Substitutions in a minibinder against an EthD domain-containing protein

The target, an EthD domain-containing protein from Sphingomonadaceae: MLKIVAAVRRKPGMTHAEYLAYIEQVHGKLATDNPLQLHRYVQNHAFDGAYGSGDRPDHVGVFHRDSVTELYFTSPQAMAETFSAEYNRTVIAPDGAHFAELPTNQALLTIETVLVPPPAAPAANMVKIMMLLTCAEGVVAAEAQAGWQAAHEAGLAAAPAFATAICGLTRSDPQDSGPGAAMAAHFGGGDQPPLALLVSIWAPEDALANFRRYERSVLASGLFHRDYSYFLFTREVEILAPRMDQ

The starting design, a 92-residue helical minibinder: GVTEEHQELFDEFAEKFDEGLDEFMEAAREKLRRDPDNVEAYNLKAEGAIDFLKMYLKFESMVQNGEDVDALRELIDEFEEVKDEYAEAIRR

This is the structural model for those sequences.
Amino acid sequence: MLKIVAAVRRKPGMTHAEYLAYIEQVHGKLATDNPLQLHRYVQNHAFDGAYGSGDRPDHVGVFHRDSVTELYFTSPQAMAETFSAEYNRTVIAPDGAHFAELPTNQALLTIETVLVPPPAAPAANMVKIMMLLTCAEGVVAAEAQAGWQAAHEAGLAAAPAFATAICGLTRSDPQDSGPGAAMAAHFGGGDQPPLALLVSIWAPEDALANFRRYERSVLASGLFHRDYSYFLFTREVEILAPRMDQ
Amino acid sequence: GVTEEHQELFDEFAEKFDEGLDEFMEAAREKLRRDPDNVEAYNLKAEGAIDFLKMYLKFESMVQNGEDVDALRELIDEFEEVKDEYAEAIRR
Repeated sequence: MLKIVAAVRRKPGMTHAEYLAYIEQVHGKLATDNPLQLHRYVQNHAFDGAYGSGDRPDHVGVFHRDSVTELYFTSPQAMAETFSAEYNRTVIAPDGAHFAELPTNQALLTIETVLVPPPAAPAANMVKIMMLLTCAEGVVAAEAQAGWQAAHEAGLAAAPAFATAICGLTRSDPQDSGPGAAMAAHFGGGDQPPLALLVSIWAPEDALANFRRYERSVLASGLFHRDYSYFLFTREVEILAPRMDQ
Repeated sequence: GVTEEHQELFDEFAEKFDEGLDEFMEAAREKLRRDPDNVEAYNLKAEGAIDFLKMYLKFESMVQNGEDVDALRELIDEFEEVKDEYAEAIRR
């Protein structure tokens, strides 16, 4: 399924709590008042994160994000109709200036693959771990994407307690030419390295202590940039449930 | 029906689309480097990207429907004109 992913840092001057309230209660309401051809809308509210490798104490902090937005469409046509509609141009899109730090938006058009279906009604202690992976130097996106499965399996082997705790797993592969490039241009700030892959993992909160062993092994593959790749621990908020007629 | 010429024109359009979008994004990045708080430039960038997407999907549909190849060539020319208009608007 087509999915737009946008990792957003809050507008300067907002607290994280003000930002989260705004995107859920104000911006989210604007979207549900007239969803156009949007199939599903999920906001992932970050409450914590991990960046860099634990064995690199000289790592300069990676750029934080306050949330990751996921917008689902059943077709490229539904996507184009939504973003070209008068309501989007005059109501939805301009609202971004009220909450987003526009230059630092990371955005991509993806195809989502479900590897382990997440629970339909996740428990209150469920965390959605979002791995925002950038290519290592000298690695192109196709290589990183092709190599991920082996890196993931090595990560599971290195962190068996984490592996048994996983109850959902998806990957979202960027579409980086044609319509994908246009959507990245539409949403993105432009100054961030493009994401090679988004991996979403659902696990109980007490599994987070073991996540670092898993992700360290994934990064040891050499496929992903250790400095620009980062991991958000989020609470998933469904703004618009999957629409039956989409 | 859809011929080898339709596919060749689609490949040509797809290449021009990616090149044109890169040129437009370079103009937008240059403007925004000089004036990073320019919300109007961000809005023009966002709007232009959607107009280009609509043209891409229109071209793809015309190819799939086997429409007249001269109409496909005209749309390629129209894309270049629209791209140049947006690039000029951003520089203002």

The site combined the target's helical stretches at P76–R89 and P179–H186, the loops flanking the latter, and L102 and P103. Much of it offered small or nonpolar side chains and accessible backbone. The binder met it with F17, D18, L21 and M25 on helix 1 and the face of helix 2 running from Y42 to L57. All structures and changes in binding were computed, and none was measured. Below, substitutions always belong to the binder, and the residues they contact belong to the target.

The first mutant combined V39I, K45H, A46S and I50F. V39 had no steady contact, K45 hydrogen-bonded to the backbone of A185 and G188, A46 packed and hydrogen-bonded against H186, and I50 sat among F83, S84, M183 and H186. With these substitutions, the complex was predicted to be far less stable. I39 grazed A97, H45 bonded to the backbone of A185 and H186, and S46 bonded to H186. F50 kept only F83 and H186, and the binder's L57 left P76. An aromatic ring at 50 may have been too bulky to let helix 2 settle. The starting sequence remained the working design.

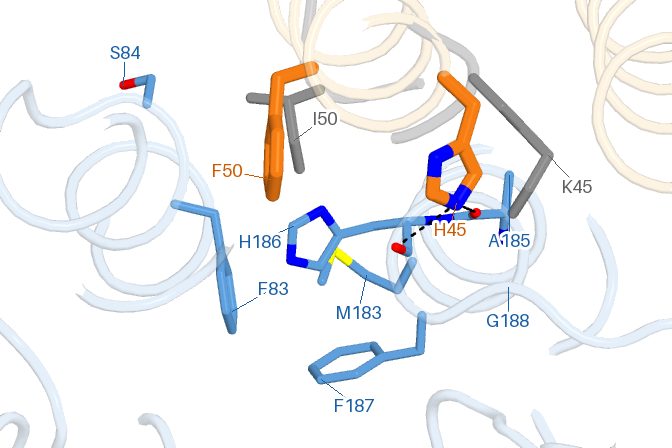
I50F and K45H near target F83, S84, M183 and A185–G188, with old side chains gray, new ones orange and target residues blue. Only one of the repeated predictions is pictured each time, with dashes for its possible hydrogen bonds; some don't hold up in repeat predictions, and the text doesn't count them.

Next came L21F, A49E, I50V and K54R. L21 had rested on A181 and A182, A49 on A185 and H186, and I50 around F83 and H186, while K54 brushed S84. I called this mutant a heavy loser for predicted binding. It could not be placed reliably on the target. I suspected A49E, which put a long, charged side chain where a methyl group had fitted against the target helix.

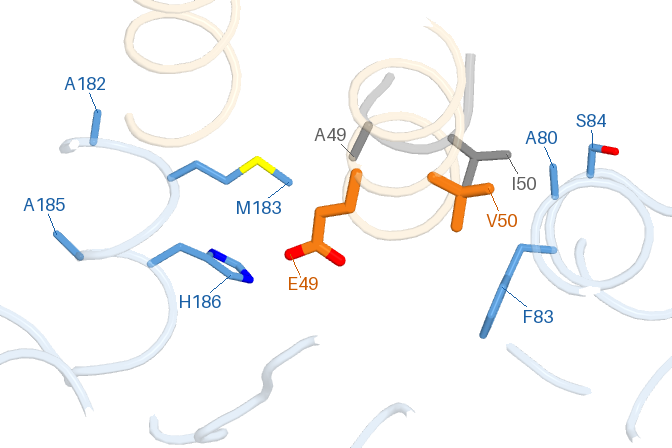
I50V and A49E beside target F83, S84, A185 and H186.

L21F was then paired with L53Y, replacing the leucines that touched A181 and A182, and A80 and P179, respectively. My read of the prediction was a probable loss in affinity. Y53 spread across P76, M79, A80, P179 and M183, but F21 kept only A182, and the binder's F17 and D18 lost their hold on the S177–G178 loop. The larger rings may have propped helix 1 away, so that extra contact in one place cost contact in another.

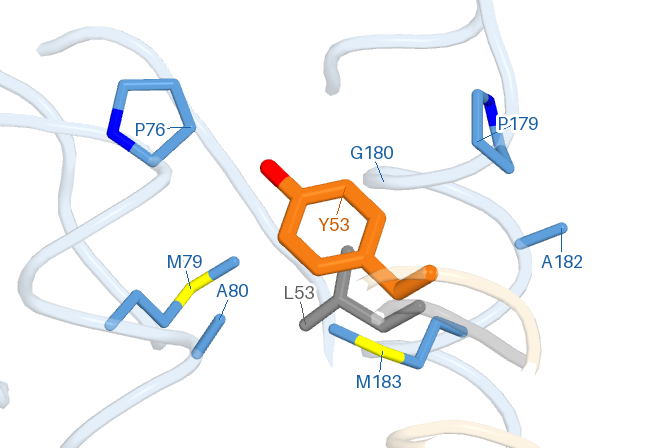
L53Y among target P76, M79, A80, P179 and M183.

L53E and K54Q changed the leucine lying on A80 and P179 and the lysine at the edge of S84. The model suggested that they severely hindered recognition of the target. No trustworthy pose emerged. A carboxylate at 53 would have had to shed water with no positive partner in that nonpolar patch, a likely cost.

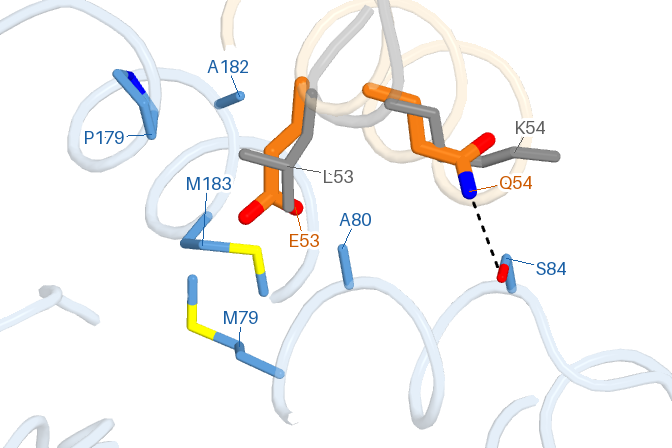
L53E and K54Q near target M79, A80, S84 and P179.

The following mutant carried F17S, Y42I, K45R and I50F. F17 had covered G178, Y42 had leaned on L102 and P103, K45 had bonded to target backbone, and I50 had filled the space by F83 and H186. Binding was expected to be much poorer, and the binder's position was left uncertain. Removing two aromatic contacts while enlarging residue 50 offered several possible causes that I could not separate.

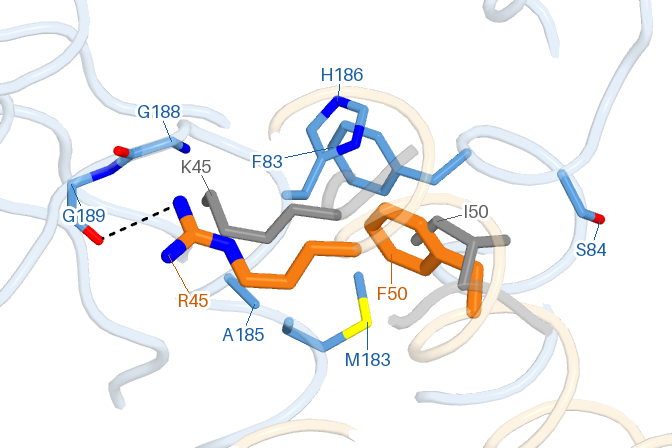
I50F and K45R with target F83, S84, A185, H186 and G188.

A49E and L57F replaced the alanine against A185 and H186 and the leucine on P76. Predicted binding worsened sharply, with no dependable arrangement of the complex. Both mutants containing A49E had now behaved this way, consistent with a need for a small residue at 49, although F57 may also have crowded P76.

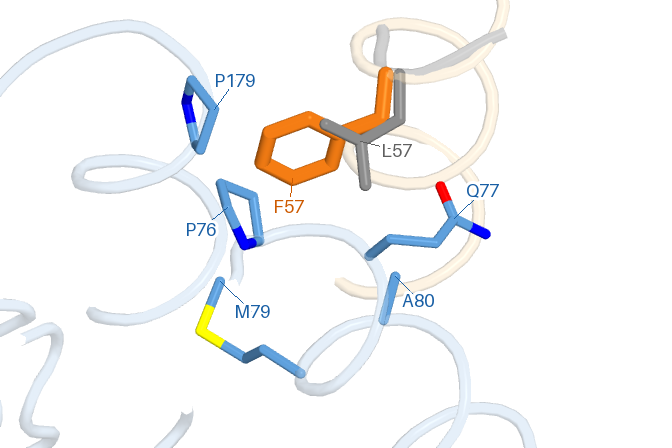
L57F near target P76, Q77 and A80, with the mutant laid onto the earlier design's pose.

L21W and A46H altered the contacts with A181 and A182 and with H186, respectively. On acquiring them, the binder was computed to form a far less stable complex. It found no convincing placement. Both introduced rings where the binder already lay close to the target, so crowding seemed a plausible cause.

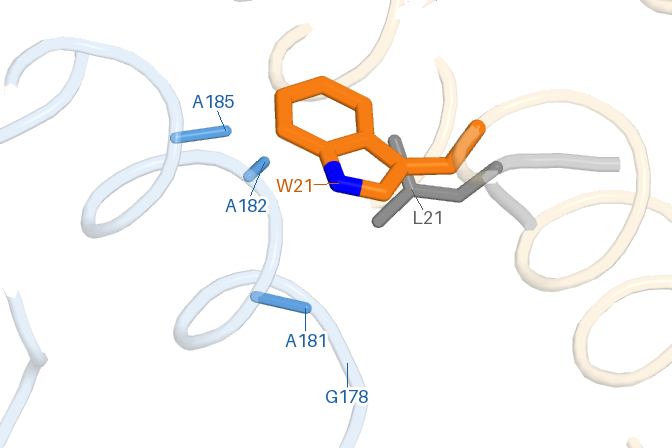
L21W facing target G178, A181, A182 and A185.

Another mutant combined A46P, L53M, K54Y and L57E, at positions that had touched H186, A80 and P179, S84 (lightly), and P76, in that order. I rated it a major loser for modelled binding. Its pose was unresolved. Proline lacks the amide hydrogen that a helix needs and may have distorted helix 2, while E57 brought charge to a nonpolar contact.

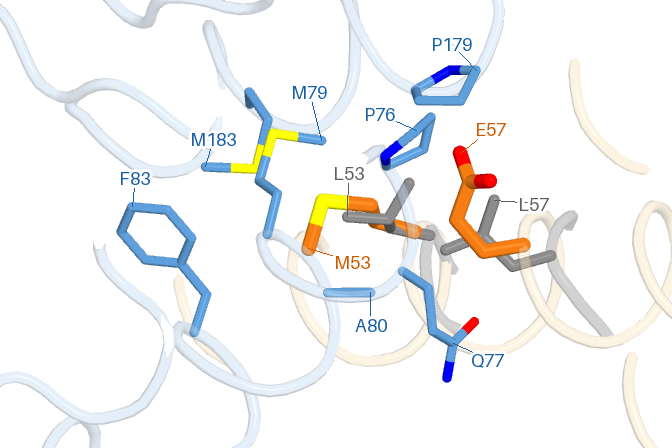
L53M and L57E near target P76, Q77, A80 and P179.

F17V, D18Y, K45Y and Y56F came next. F17 and Y56 had flanked G178, with Y56 also on P179, while D18 had hydrogen-bonded to the backbone of G178 and K45 to that of A185 and G188. I read the prediction as a probable large loss in affinity. No reliable complex was obtained. Replacing D18 and K45 together may have removed polar anchors at both ends of the target's S177–G188 stretch.

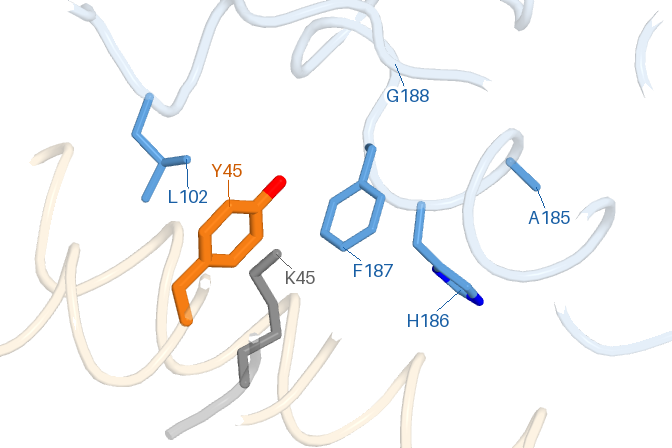
K45Y beside target L102 and A185–G188.

I50V and K54V shortened the isoleucine among F83, S84, M183 and H186 and the lysine that skimmed S84. The model suggested that this pair enhanced recognition, and it became the working design. V50 kept F83, S84 and H186, and V54 lightly touched A80 and S84. The binder's L53 gained M183 and its V39 gained A97, although D18 let go of S177 and G178. Smaller nonpolar side chains may have let helix 2 seat better. I50V had also been in the poorly scoring mutant with A49E, so its effect there may have been masked.

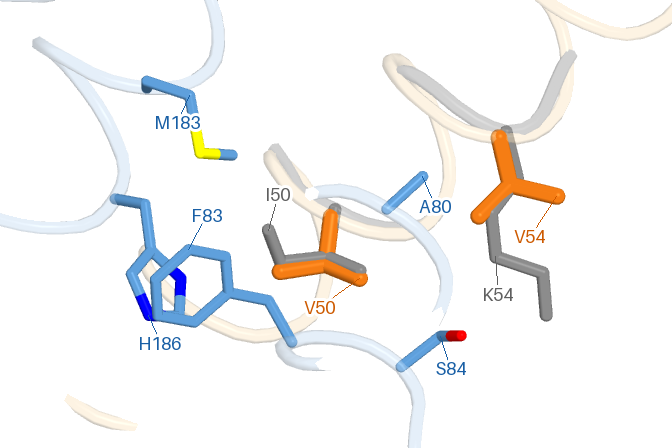
I50V and K54V against target A80, F83, S84, M183 and H186.

On this background, V54K restored the lysine in place of the valine near A80 and S84, and Y56Q replaced the tyrosine on G178 and P179. With both made, binding was predicted to be far poorer, and the pose became unreliable. Lysine at 54 had been compatible with a defined starting complex, so I suspected the loss of the ring at 56. Glycine and proline offer a surface that suits an aromatic face.

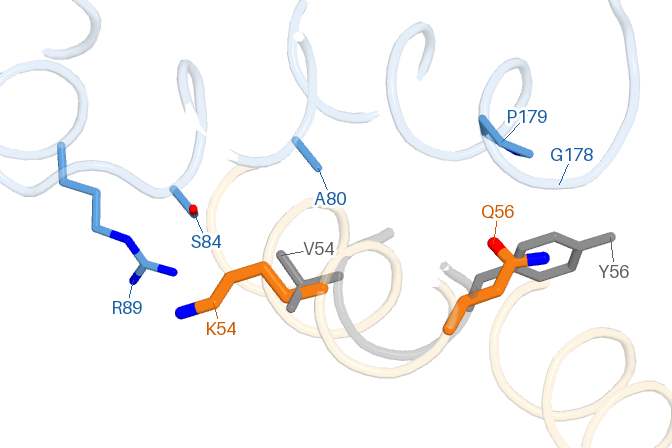
Y56Q and V54K near target A80, S84, G178 and P179.

A46S and L57V changed the alanine against H186 and the leucine on P76. Computed binding improved, and both joined the working design. S46 retained the H186 contacts and added a hydrogen bond to that residue's backbone, while V57 nestled against P76, Q77 and A80. The binder's D18 regained its bond to G178, though its E47 lost a salt bridge to R89, and contacts with A97 and P103 lapsed. A small hydroxyl and a compact branched side chain plausibly suited these close approaches. A46S had not been enough to offset its companions in the first mutant.

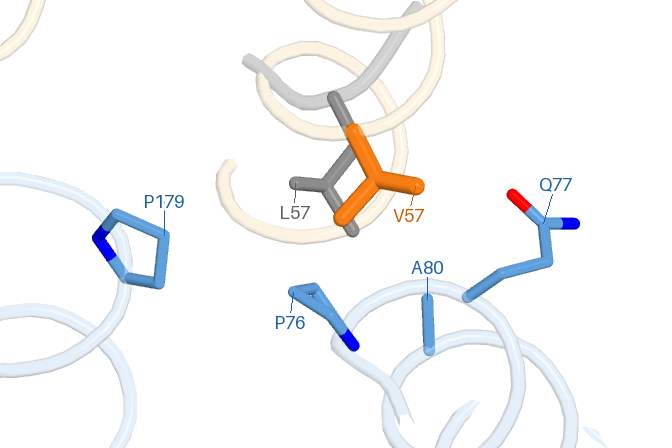
L57V beside target P76, Q77, A80 and P179.

The next substitutions were F17I, M25K, Y42Q and V54I. F17 had lain on G178 and M25 on A185, Y42 had touched L102 and bonded to the backbone of F187, and V54 had grazed A80 and S84. The resulting complex was predicted to be much less stable. I54 packed against S84, but I17 only skimmed G178, K25 barely reached G190, and Q42 made no lasting contact. The binder's K45 also lost its backbone bonds. Stripping away several broad nonpolar contacts probably loosened the interface.

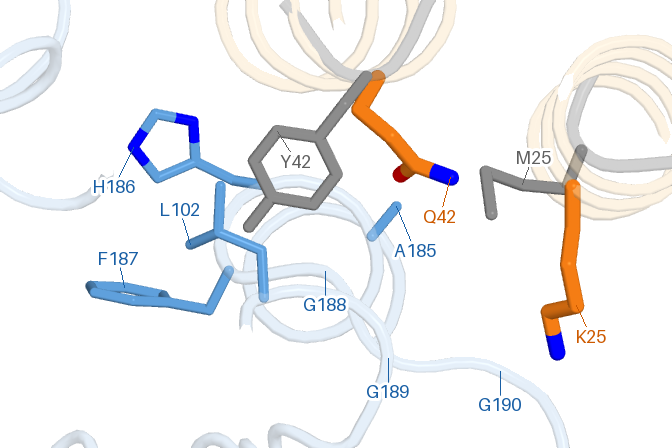
Y42Q and M25K near target L102 and A185–G190.

V50S and V54I replaced the valine on F83, S84 and H186 and the valine bordering A80 and S84. I called the pair a loser for predicted binding. S50 hydrogen-bonded to H186 and the backbone of F83, and I54 packed on A80 and S84, while the binder's D18 lost its bond to G178. The new hydrogen bonds may not have repaid the loss of nonpolar packing at 50, though I54 could have contributed.

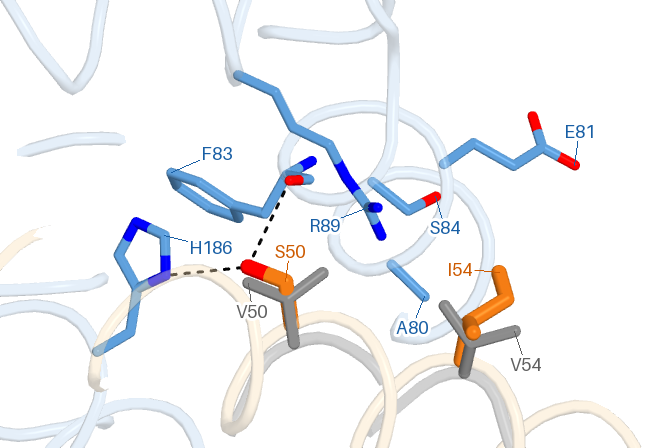
V50S and V54I with target A80, F83, S84 and H186.

K45N and D51E changed the lysine bonded to the backbone of A185 and G188 and an aspartate that by now formed a salt bridge with R89. My reading of the model was that affinity probably fell. N45 reached A185 but not G188, E51 had no steady partner, and the binder's D18 again lost G178. Side-chain length seemed to matter at these polar contacts, since keeping the charge at 51 did not keep the bridge.

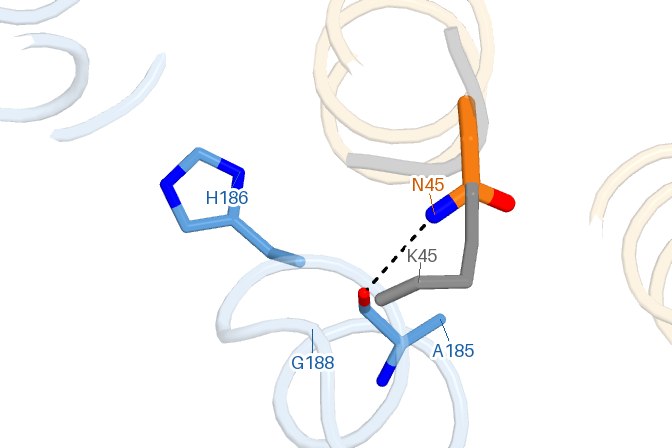
K45N beside target A185, H186 and G188.

K45Y and L53Q replaced the same lysine and the leucine now surrounded by M79, A80, P179 and M183. The model suggested greatly hindered recognition and gave no credible pose. Tyrosine could not mimic lysine's flexible, charged hydrogen-bond donor, and glutamine put a polar amide into a greasy patch. Either might have accounted for the result.

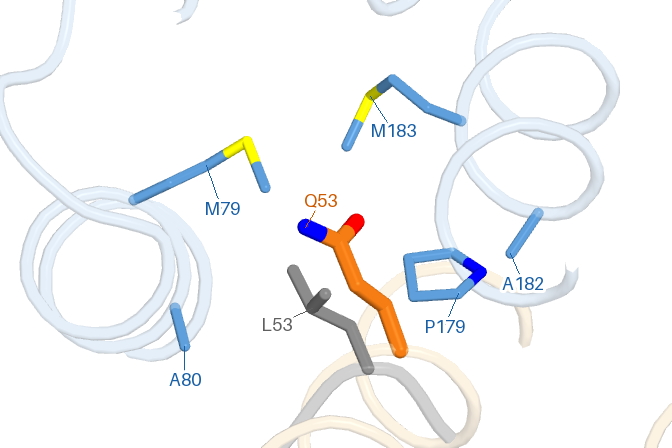
L53Q among target M79, A80, P179 and M183.

L21E and M25F altered the helix 1 contacts with A181 and A182, and with A185. Binding was expected to be poorer. E21 touched A181 and bonded to the backbone of A182, and F25 covered A182 and A185, but the binder's A49 lost A185 and its D18 lost G178. Charge against these alanines may have been costly, or F25 may have displaced its neighbors.

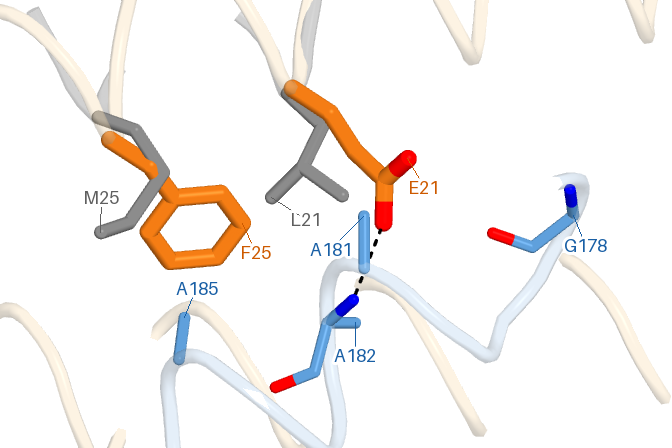
L21E and M25F facing target A181, A182 and A185.

L44I, E47N, A87T and E88A involved positions on helices 2 and 3 with no steady target contact in the working design. Predicted binding improved, and all four were kept. N47 just reached R89, and the other three stayed clear of the target. The binder's D18 regained S177, Y42 regained P103, and S46 shifted its hydrogen bond from the backbone of H186 to the side chain. These small changes did not clearly explain the gain.

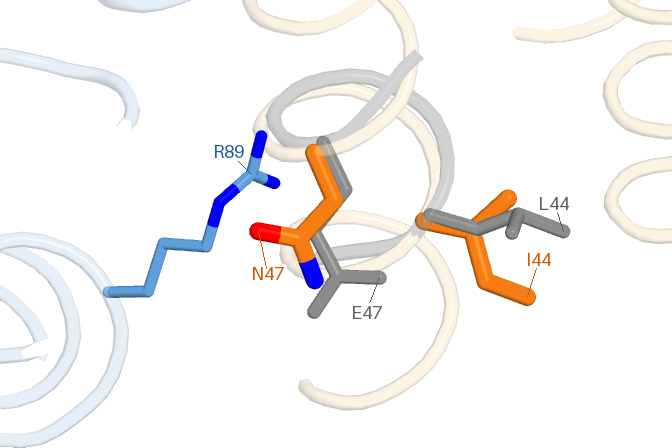
E47N and L44I with target R89.

That mutant was the best overall, carrying L44I, A46S, E47N, I50V, K54V, L57V, A87T and E88A. Its interface was confidently modelled, and its predicted binding was far better than at the start.

The final design: GVTEEHQELFDEFAEKFDEGLDEFMEAAREKLRRDPDNVEAYNIKSNGAVDFLVMYVKFESMVQNGEDVDALRELIDEFEEVKDEYTAAIRR

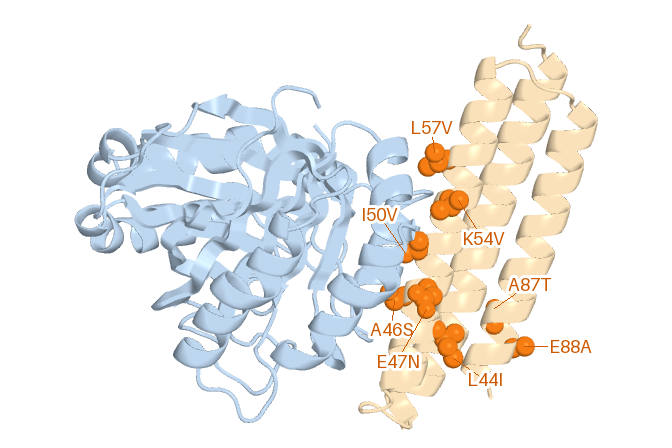
The whole final complex, with the target pale blue, the binder pale orange and side chains that differ from the start as orange spheres.

Because substitutions always came in groups, preferences at single positions remained inferences. The predictions favored a compact, mostly nonpolar face on binder helix 2, with A49 against A185 and H186, V50 by F83 and S84, L53 among M79, A80, P179 and M183, and valines at 54 and 57 along the target's P76–S84 stretch. They favored keeping aromatic F17 and Y56 at G178 and Y42 at L102 and P103, with flexible nonpolar L21 and M25 over A181, A182 and A185. Polar residues fitted where they had partners: D18 and K45 at target backbone, a small S46 at H186, and R29 and D51 in salt bridges with D191 and R89. The predictions argued against rings at 21, 46, 50 and 53, proline within helix 2, charged or polar groups in the nonpolar contacts, and giving up the existing aromatics or the lysine at 45.